# Shaping a minibinder against a Bartonella SLH domain-containing protein

The target, an SLH domain-containing protein from Bartonella or possibly one domain of it: MATWEKNGVTDFTEIGKALLECGMPTPYDVDPESRKLSYNAIATIEACMVQAGFRDKVGGGTWCENHKAEDLLICRPGAVVPQRSVKKRLNSPFCKKYKNSRKCQP

The starting minibinder, 87 residues long: MFKYKIKITFSNGSIVEIETDDKLLIPIMFQIIMDILIAMNVKKLKNGKFEYSGSYSELIKQIRKELEEFKNEHPDKKISIRFILKN

In silico complex, binder last:
């Protein structure tokens, strides 16, 4: 669980959009749908958020740093980090269920 | 009166209280509140209360905004949100 910011600003609507665009099934990591994610998927979402210019305000290291023993594919040198995708957000389980959420507007 | 409750108490006497009949919403609403407290650098005291060095009016406003959005996402659920603001 992490609190993100971009350019010193914490906007939860924009954070939620970015999380969904980076592959989160819902914007809440305690949601049962989000808890199904593999360690590699979690690290991938984290890397995508950082690439998009978000910074994690809460310390404790990256998923890759905390799970070195797992040898995750995304944590290897040269791994390709996916970019944010509006299509992925709009097709997420969250946006399929909550079409009127501010996080689900194009 | 609903069966499941979150109560957040601040050192200045302000309170955020949520009630719901769906226990599965409790972890999510708690995460929403905690993420806001972290983002606004609110300190958790040893007595379980929270202390904010800035405007409690602005803190409660942010909590209200996000919790009301969550409630609007779940129109089929019974959710009661109450705020007591002290200055």
């Amino acid at each position: 669980m992490a609190t993100w910011e971009k350019n010193g600003v914490t906007d939860f609507t924009e954070i939620g959009k970015a999380l969904l665009e980076c592959g989160m099934p819902t914007p809440y990591d305690v949601d049962p749908e989000s808890r199904k994610l593999s360690y590699n998927a979690i690290a991938t979402i984290e890397a995508c958020m950082v690439q998009a210019g978000f910074r994690d305000k809460v310390g404790g290291g990256t998923w890759c740093e905390n799970h070195k023993a797992e040898d995750l594919l995304i944590c290897r040198p040269g791994a390709v980090v996916p970019q944010r995708s509006v299509k992925k957000r709009l097709n997420s389980p969250f946006c399929k269920k909550y079409k009127n959420s501010r996080k689900c507007q194009p | 009166m609903f069966k499941y409750k979150i109560k957040i108490t601040f050192s200045n006497g302000s309170i955020v209280e949520i009630e719901t009949d769906d226990k599965l919403l409790i972890p999510i609403m708690f995460q929403i509140i905690m993420d806001i407290l972290i983002a606004m650098n609110v300190k958790k005291l040893k007595n379980g209360k929270f202390e904010y060095s800035g405007s409690y009016s602005e803190l409660i406003k942010q909590i209200r905004k996000e919790l009301e959005e969550f409630k609007n996402e779940h129109p089929d659920k019974k959710i009661s949100i109450r705020f007591i603001l002290k200055n």

Two binder helices form the interface. The first lies along the target's Tyr28–Asp31 loop and reaches its Met1, Phe12 and Lys57. The second also meets the target's Phe12 and Tyr28, and faces the stretch from Phe94 to Lys103. All structures and outcomes here are computed rather than measured, with each effect drawn from a comparison of predicted interfaces.

## The two helical faces

The first candidate combines I28L and E73L, and predicted binding is weaker, so neither is kept. Originally, binder Ile28 rests against the target's Tyr28, Vale30 and Asp31, while binder Glu73 makes a hydrogen bond to target Ser101 and a salt bridge to Lys103. Leucine can make neither polar link, a plausible cost, but the variant cannot be placed reliably and either mutation could be responsible.

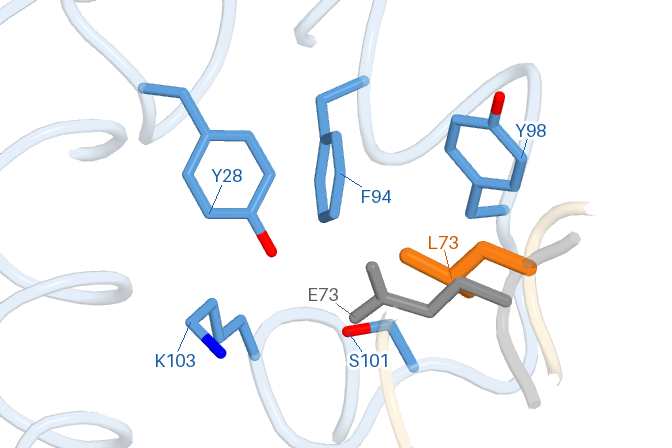
E73L near target Tyr98, Ser101 and Lys103, with the old side chain gray, the new one orange and target residues blue. Throughout, dashed lines are the polar contacts of just the one model drawn; the discussion ignores those that don't recur across predictions.

With L24I and I36V, the predicted effect is positive, and this becomes the best design so far. Binder Ile24 grazes target Pro32, where leucine had no stable contact, and the smaller Val36 stays against target Phe12. Binder Ile38 also picks up target Thr3, suggesting that the helix settles a little differently.

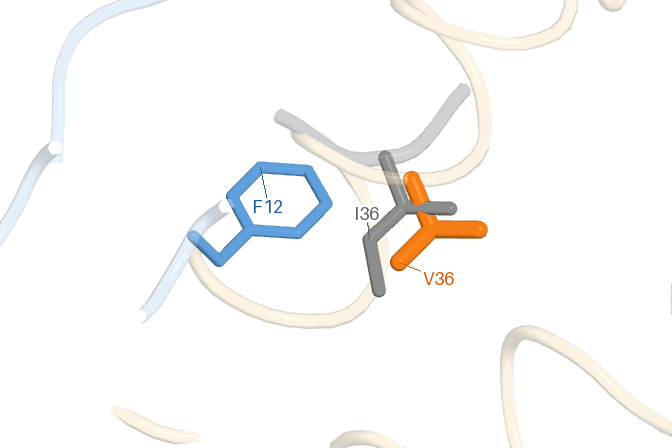
I36V beside target Phe12.

Q31F, tried alone, is expected to hurt and is dropped. The binder's glutamine touches target Met1 and Val30 and hydrogen-bonds to the Val30 backbone. Phenylalanine keeps only the packing against Val30, and binder Ile38 loses target Thr3. An exposed backbone edge probably suits a polar partner better than an aromatic ring.

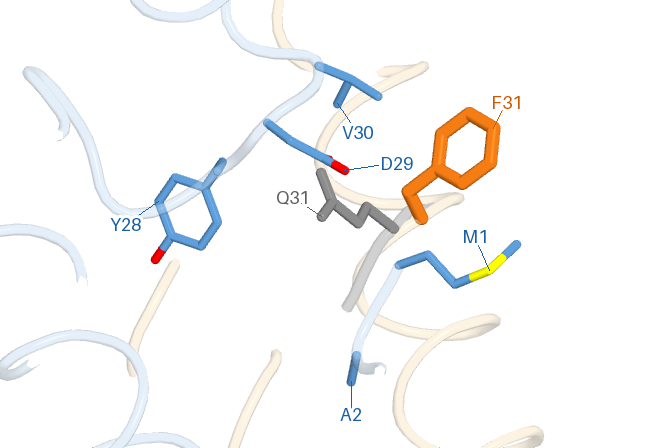
Q31F with target Met1, Tyr28, Asp29 and Val30.

P27A, Q31E and K44P together strengthen predicted binding, and all are carried forward. Binder Ala27 keeps proline's contact with target Val30. Binder Glu31 lies along the target's Tyr28, Asp29 and Val30, hydrogen-bonding to the backbone of the latter two despite Asp29's nearby negative charge. Binder Pro44 has no lasting target contact.

Farther along the helix, binder Asp35 and Ile38 gain target Ala2, and binder Ala39 gains target Phe12, while the links to target Thr3 and the Lys57 hydrogen bond are lost. The fuller grip on the loop may explain the gain, though no mutation is isolated.

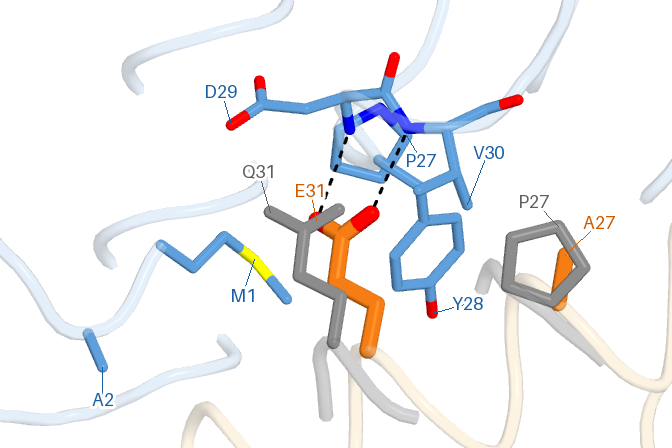
Q31E and P27A beside target Tyr28, Asp29 and Val30.

Pairing I24Q with F70M has a negative predicted effect, and both are set aside. Binder residue 24 still meets target Pro32, and residue 70 still meets target Tyr28, so the contacts alone do not explain the loss.

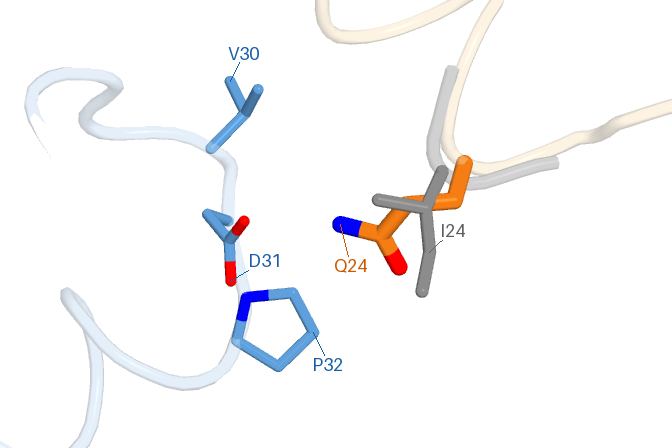
I24Q near target Val30, Asp31 and Pro32.

## Around target Arg102, Tyr28 and Phe12

E69L is expected to help, and it joins the best design so far. The binder gives up Glu69's salt bridge to target Arg102, but leucine still lies against that arginine, and binder Glu66 now forms a bridge to it. Binder Glu73 gains contact with target Asn100 and a hydrogen bond to the Arg102 backbone. Removing one of several clustered acids may let the others engage better. That apparently outweighs binder Ile28 losing target Val30 and Asp31, and binder Ala39 loosening from target Thr10.

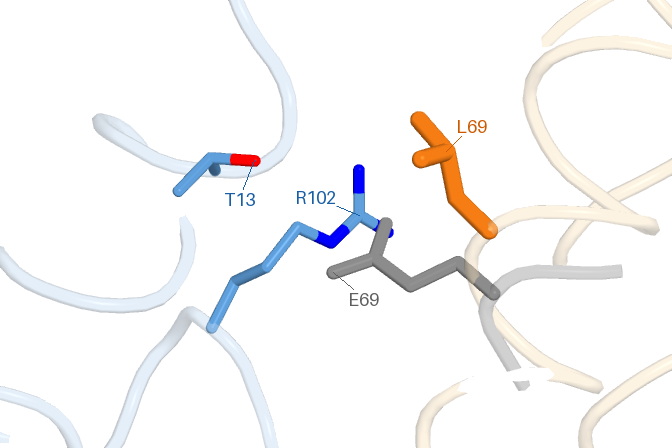
E69L with target Thr13 and Arg102.

The next candidate carries I32K, V36Y and S80A, and predicted binding is far weaker, so it is discarded. Beforehand, binder Ile32 sits against target Tyr28, Val36 brushes target Phe12, and Ser80 has no regular partner. No dependable arrangement emerges afterward. A charge and a bulky ring may fit poorly against these target aromatics.

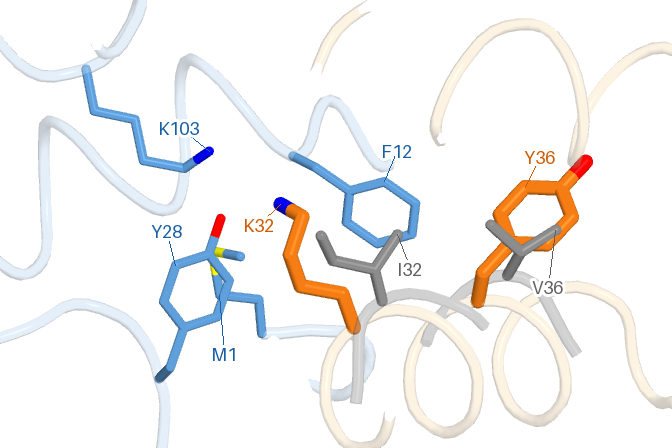
I32K and V36Y laid onto the earlier design's pose, near target Phe12 and Tyr28.

K46P leaves predicted binding essentially unchanged and is not adopted. Neither lysine nor proline in this binder loop engages the target consistently.

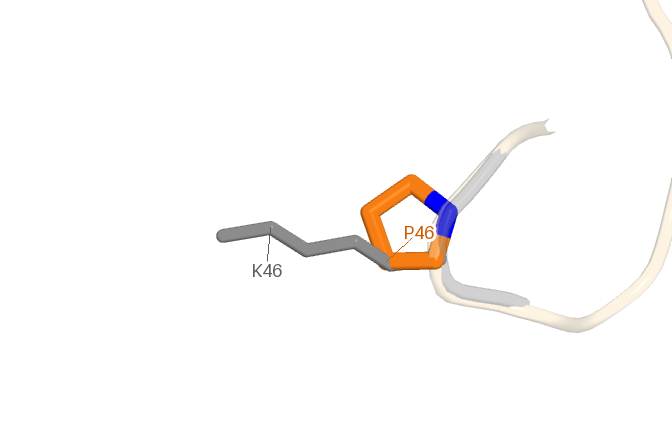
K46P, with no target residue close enough to draw.

Together, I32V, D35S and L69F weaken predicted binding, and none is retained. Binder Val32 only skims target Tyr28 and Met1. Binder Ser35 still touches target Ala2 and Phe12 but lacks aspartate's hydrogen bond to the Ala2 backbone. Binder Phe69 stays on target Arg102, yet Glu66's bridge to that arginine disappears. Some first-helix contacts return, apparently too little to compensate.

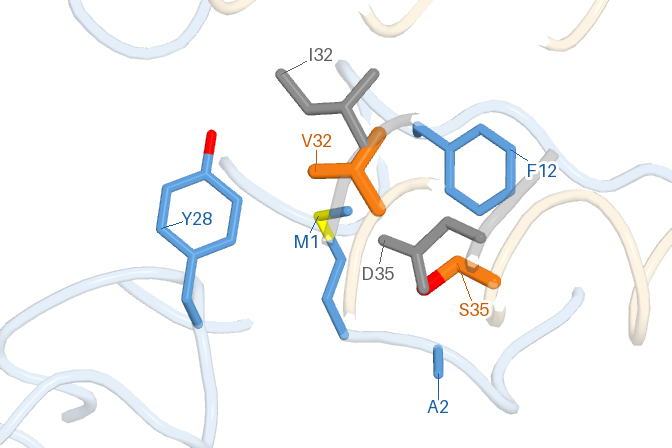
D35S and I32V with target Met1, Ala2, Phe12 and Tyr28.

For A39S, E66Y and E73K, the predicted effect is strongly negative, and the best design so far stands. Binder Ala39 makes only glancing contacts, whereas binder Glu66 and Glu73 both pair with target Arg102. Removing one negative charge and reversing the other is the likeliest cause, although the variant has no trustworthy placement to check.

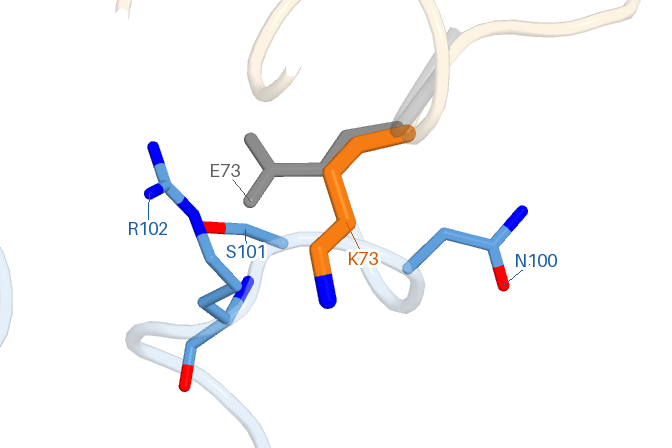
E73K laid onto the earlier design's pose, beside target Asn100, Ser101 and Arg102.

## The target's Tyr28 loop and its surroundings

Combining I28L, I32Y and D35G is expected to hurt badly, and the set is rejected. Both binder isoleucines had leaned on target Tyr28, and binder Asp35 had bonded to the target's Ala2 backbone. The new geometry is uncertain. Glycine removes that bonding side chain and tends to loosen helices, while tyrosine may crowd the loop.

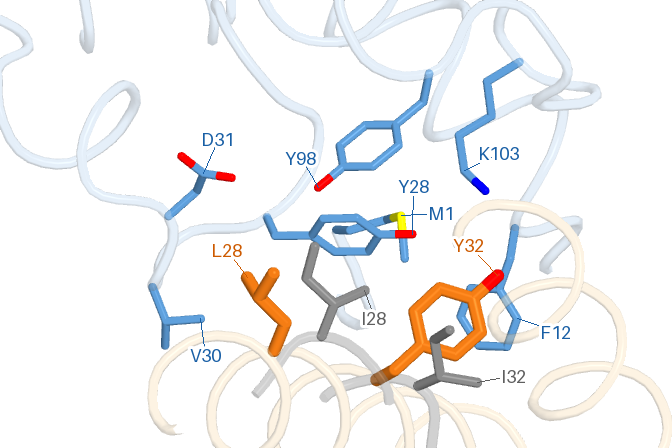
I28L and I32Y near target Tyr28, Val30 and Asp31.

Predicted binding falls sharply with E31H, D35M and V36K, which are also left behind. They replace both binder acids that hydrogen-bond to the target backbone at Ala2, Asp29 and Val30, and put a charge where valine brushed target Phe12. Without a reliable complex, these possible costs cannot be separated.

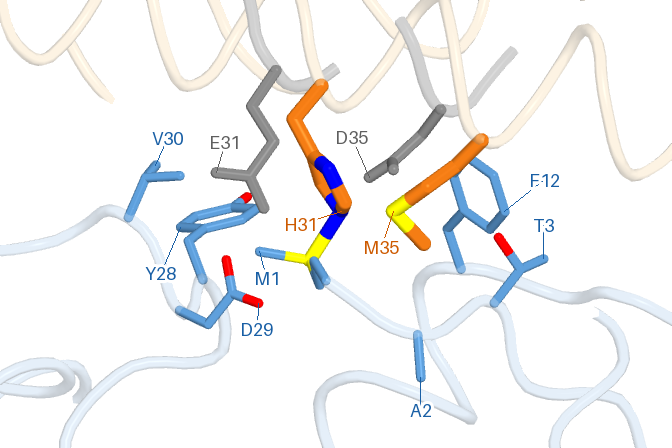
E31H and D35M with target Ala2, Phe12, Asp29 and Val30.

I8V has a neutral predicted effect and is not kept. It trims a methyl group from the binder's first strand, with no persistent target contact before or after.

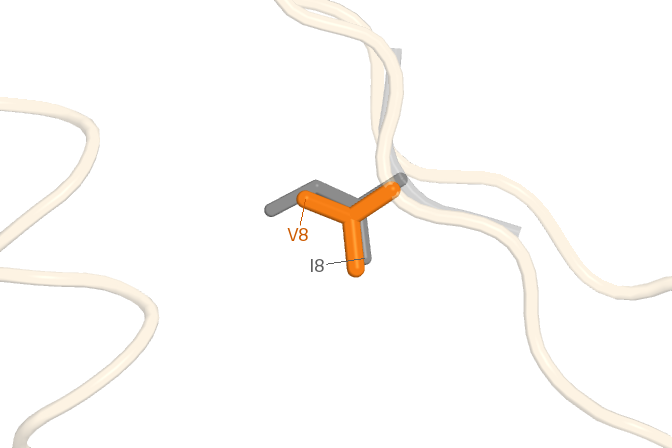
I8V, with no target residue within drawing range.

A candidate with A27W, I28M and L69E comes out about level in predicted binding, so nothing is carried forward. Binder Trp27 touches target Val30 as alanine did, and binder Met28 reaches beyond target Tyr28 to Asp31 and Tyr98. Binder Glu69 regains its salt bridge to target Arg102. Since that reverses an earlier favorable mutation, gains and losses may be cancelling.

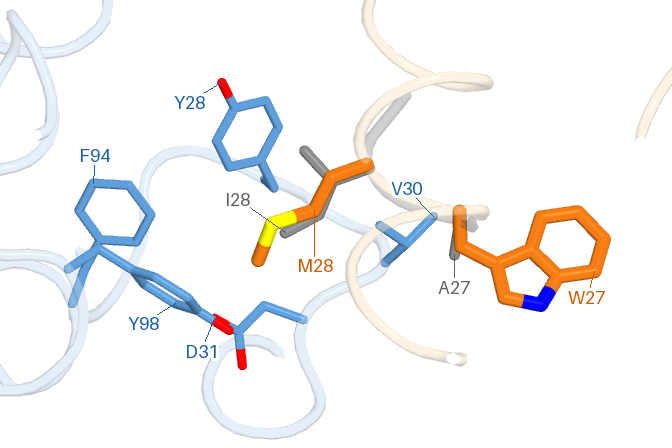
I28M and A27W near target Tyr28, Val30, Asp31 and Tyr98.

## From target Arg102 to the N-terminal patch

L69R on its own gives weaker predicted binding, so leucine stays. The binder's new arginine still touches target Arg102 but brings a positive charge close to it, and binder Glu66 and Glu73 both lose their salt bridges there. Repulsion probably disturbs the whole cluster.

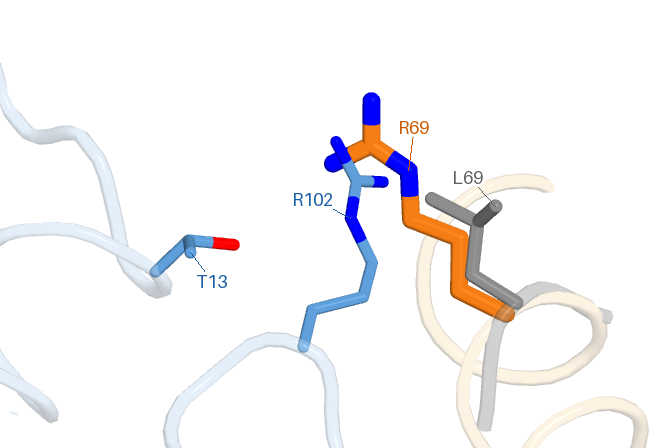
L69R beside target Thr13 and Arg102.

E31L with A39Y has a large negative predicted effect and goes no further. Leucine cannot reproduce binder Glu31's hydrogen bonds to the target loop, and tyrosine may be too large where binder Ala39 skims target Ala2, Thr10, Phe12 and Lys57. Both readings are tentative because the binder's position is unresolved.

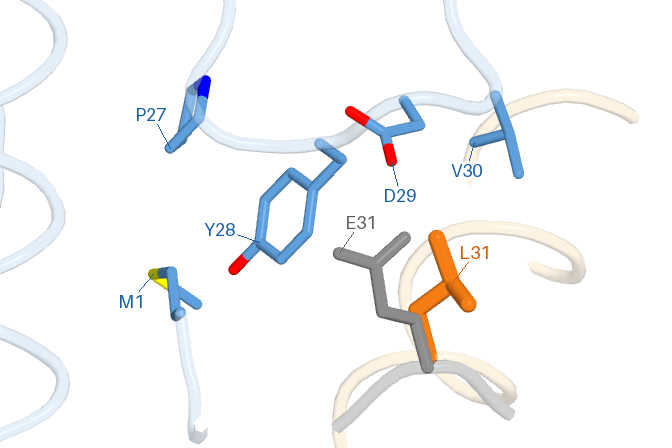
E31L with target Tyr28, Asp29 and Val30.

The single mutation D35P makes predicted binding much weaker and is discarded. Binder Asp35 had nestled against target Ala2 and Phe12, bonding to the Ala2 backbone, and the proline variant finds no convincing fit. Proline cannot make that bond and lacks the amide hydrogen a helix needs, so it may also distort the binding face.

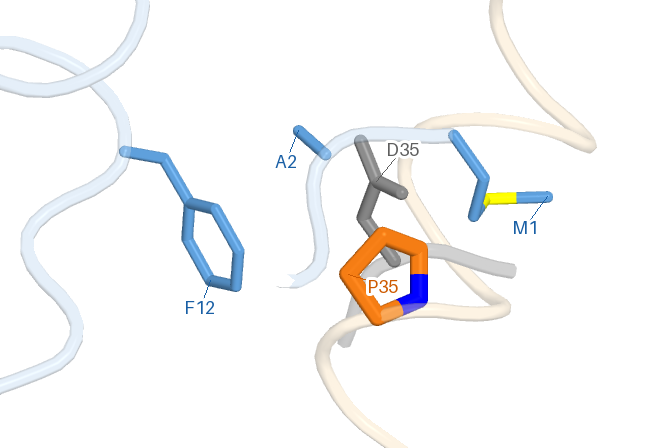
D35P near target Met1, Ala2 and Phe12.

With A39L, predicted binding is stronger, and the mutation is kept. Alanine's light touches give way to proper packing against target Thr10 and Phe12. The binder's leucine plausibly fills space that a methyl group leaves open, while remaining comfortable in a helix.

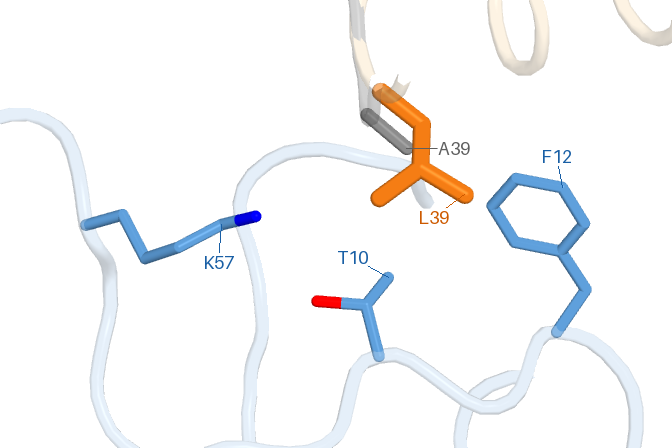
A39L with target Thr10, Phe12 and Lys57.

## The interface as a whole

The best design overall carries L24I, P27A, Q31E, I36V, A39L, K44P and E69L. Its predicted binding is far stronger than that of the starting design, and its interface is modelled with confidence.

Its sequence: MFKYKIKITFSNGSIVEIETDDKILIAIMFEIIMDVLILMNVKPLKNGKFEYSGSYSELIKQIRKELELFKNEHPDKKISIRFILKN

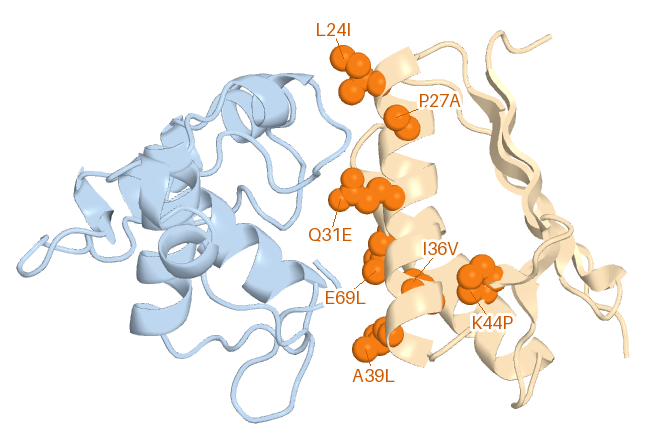
The whole final complex, with the target pale blue, the binder pale orange and side chains that differ from the start as orange spheres.

On the binder's first helix, the predictions favor polar side chains that can reach exposed target backbone: Glu31 for the target's Asp29 and Val30, and Asp35 for its Met1 and Ala2. Aliphatic binder residues surround them, including Ile24 against target Pro32, Ile28 against target Tyr28 and Leu39 against target Thr10 and Phe12. Of these three, only Leu39 is supported by an isolated mutation.

On the second helix, they favor acids at binder positions 66 and 73 to pair with target Arg102, with a nonpolar leucine between them at 69. They argue against a positive charge at 69, phenylalanine at 31 and proline at 35. Less directly, the combined mutations warn against removing the acids at 31, 35, 66 and 73, placing lysine or tyrosine at 32 or 36, and putting tyrosine at 39.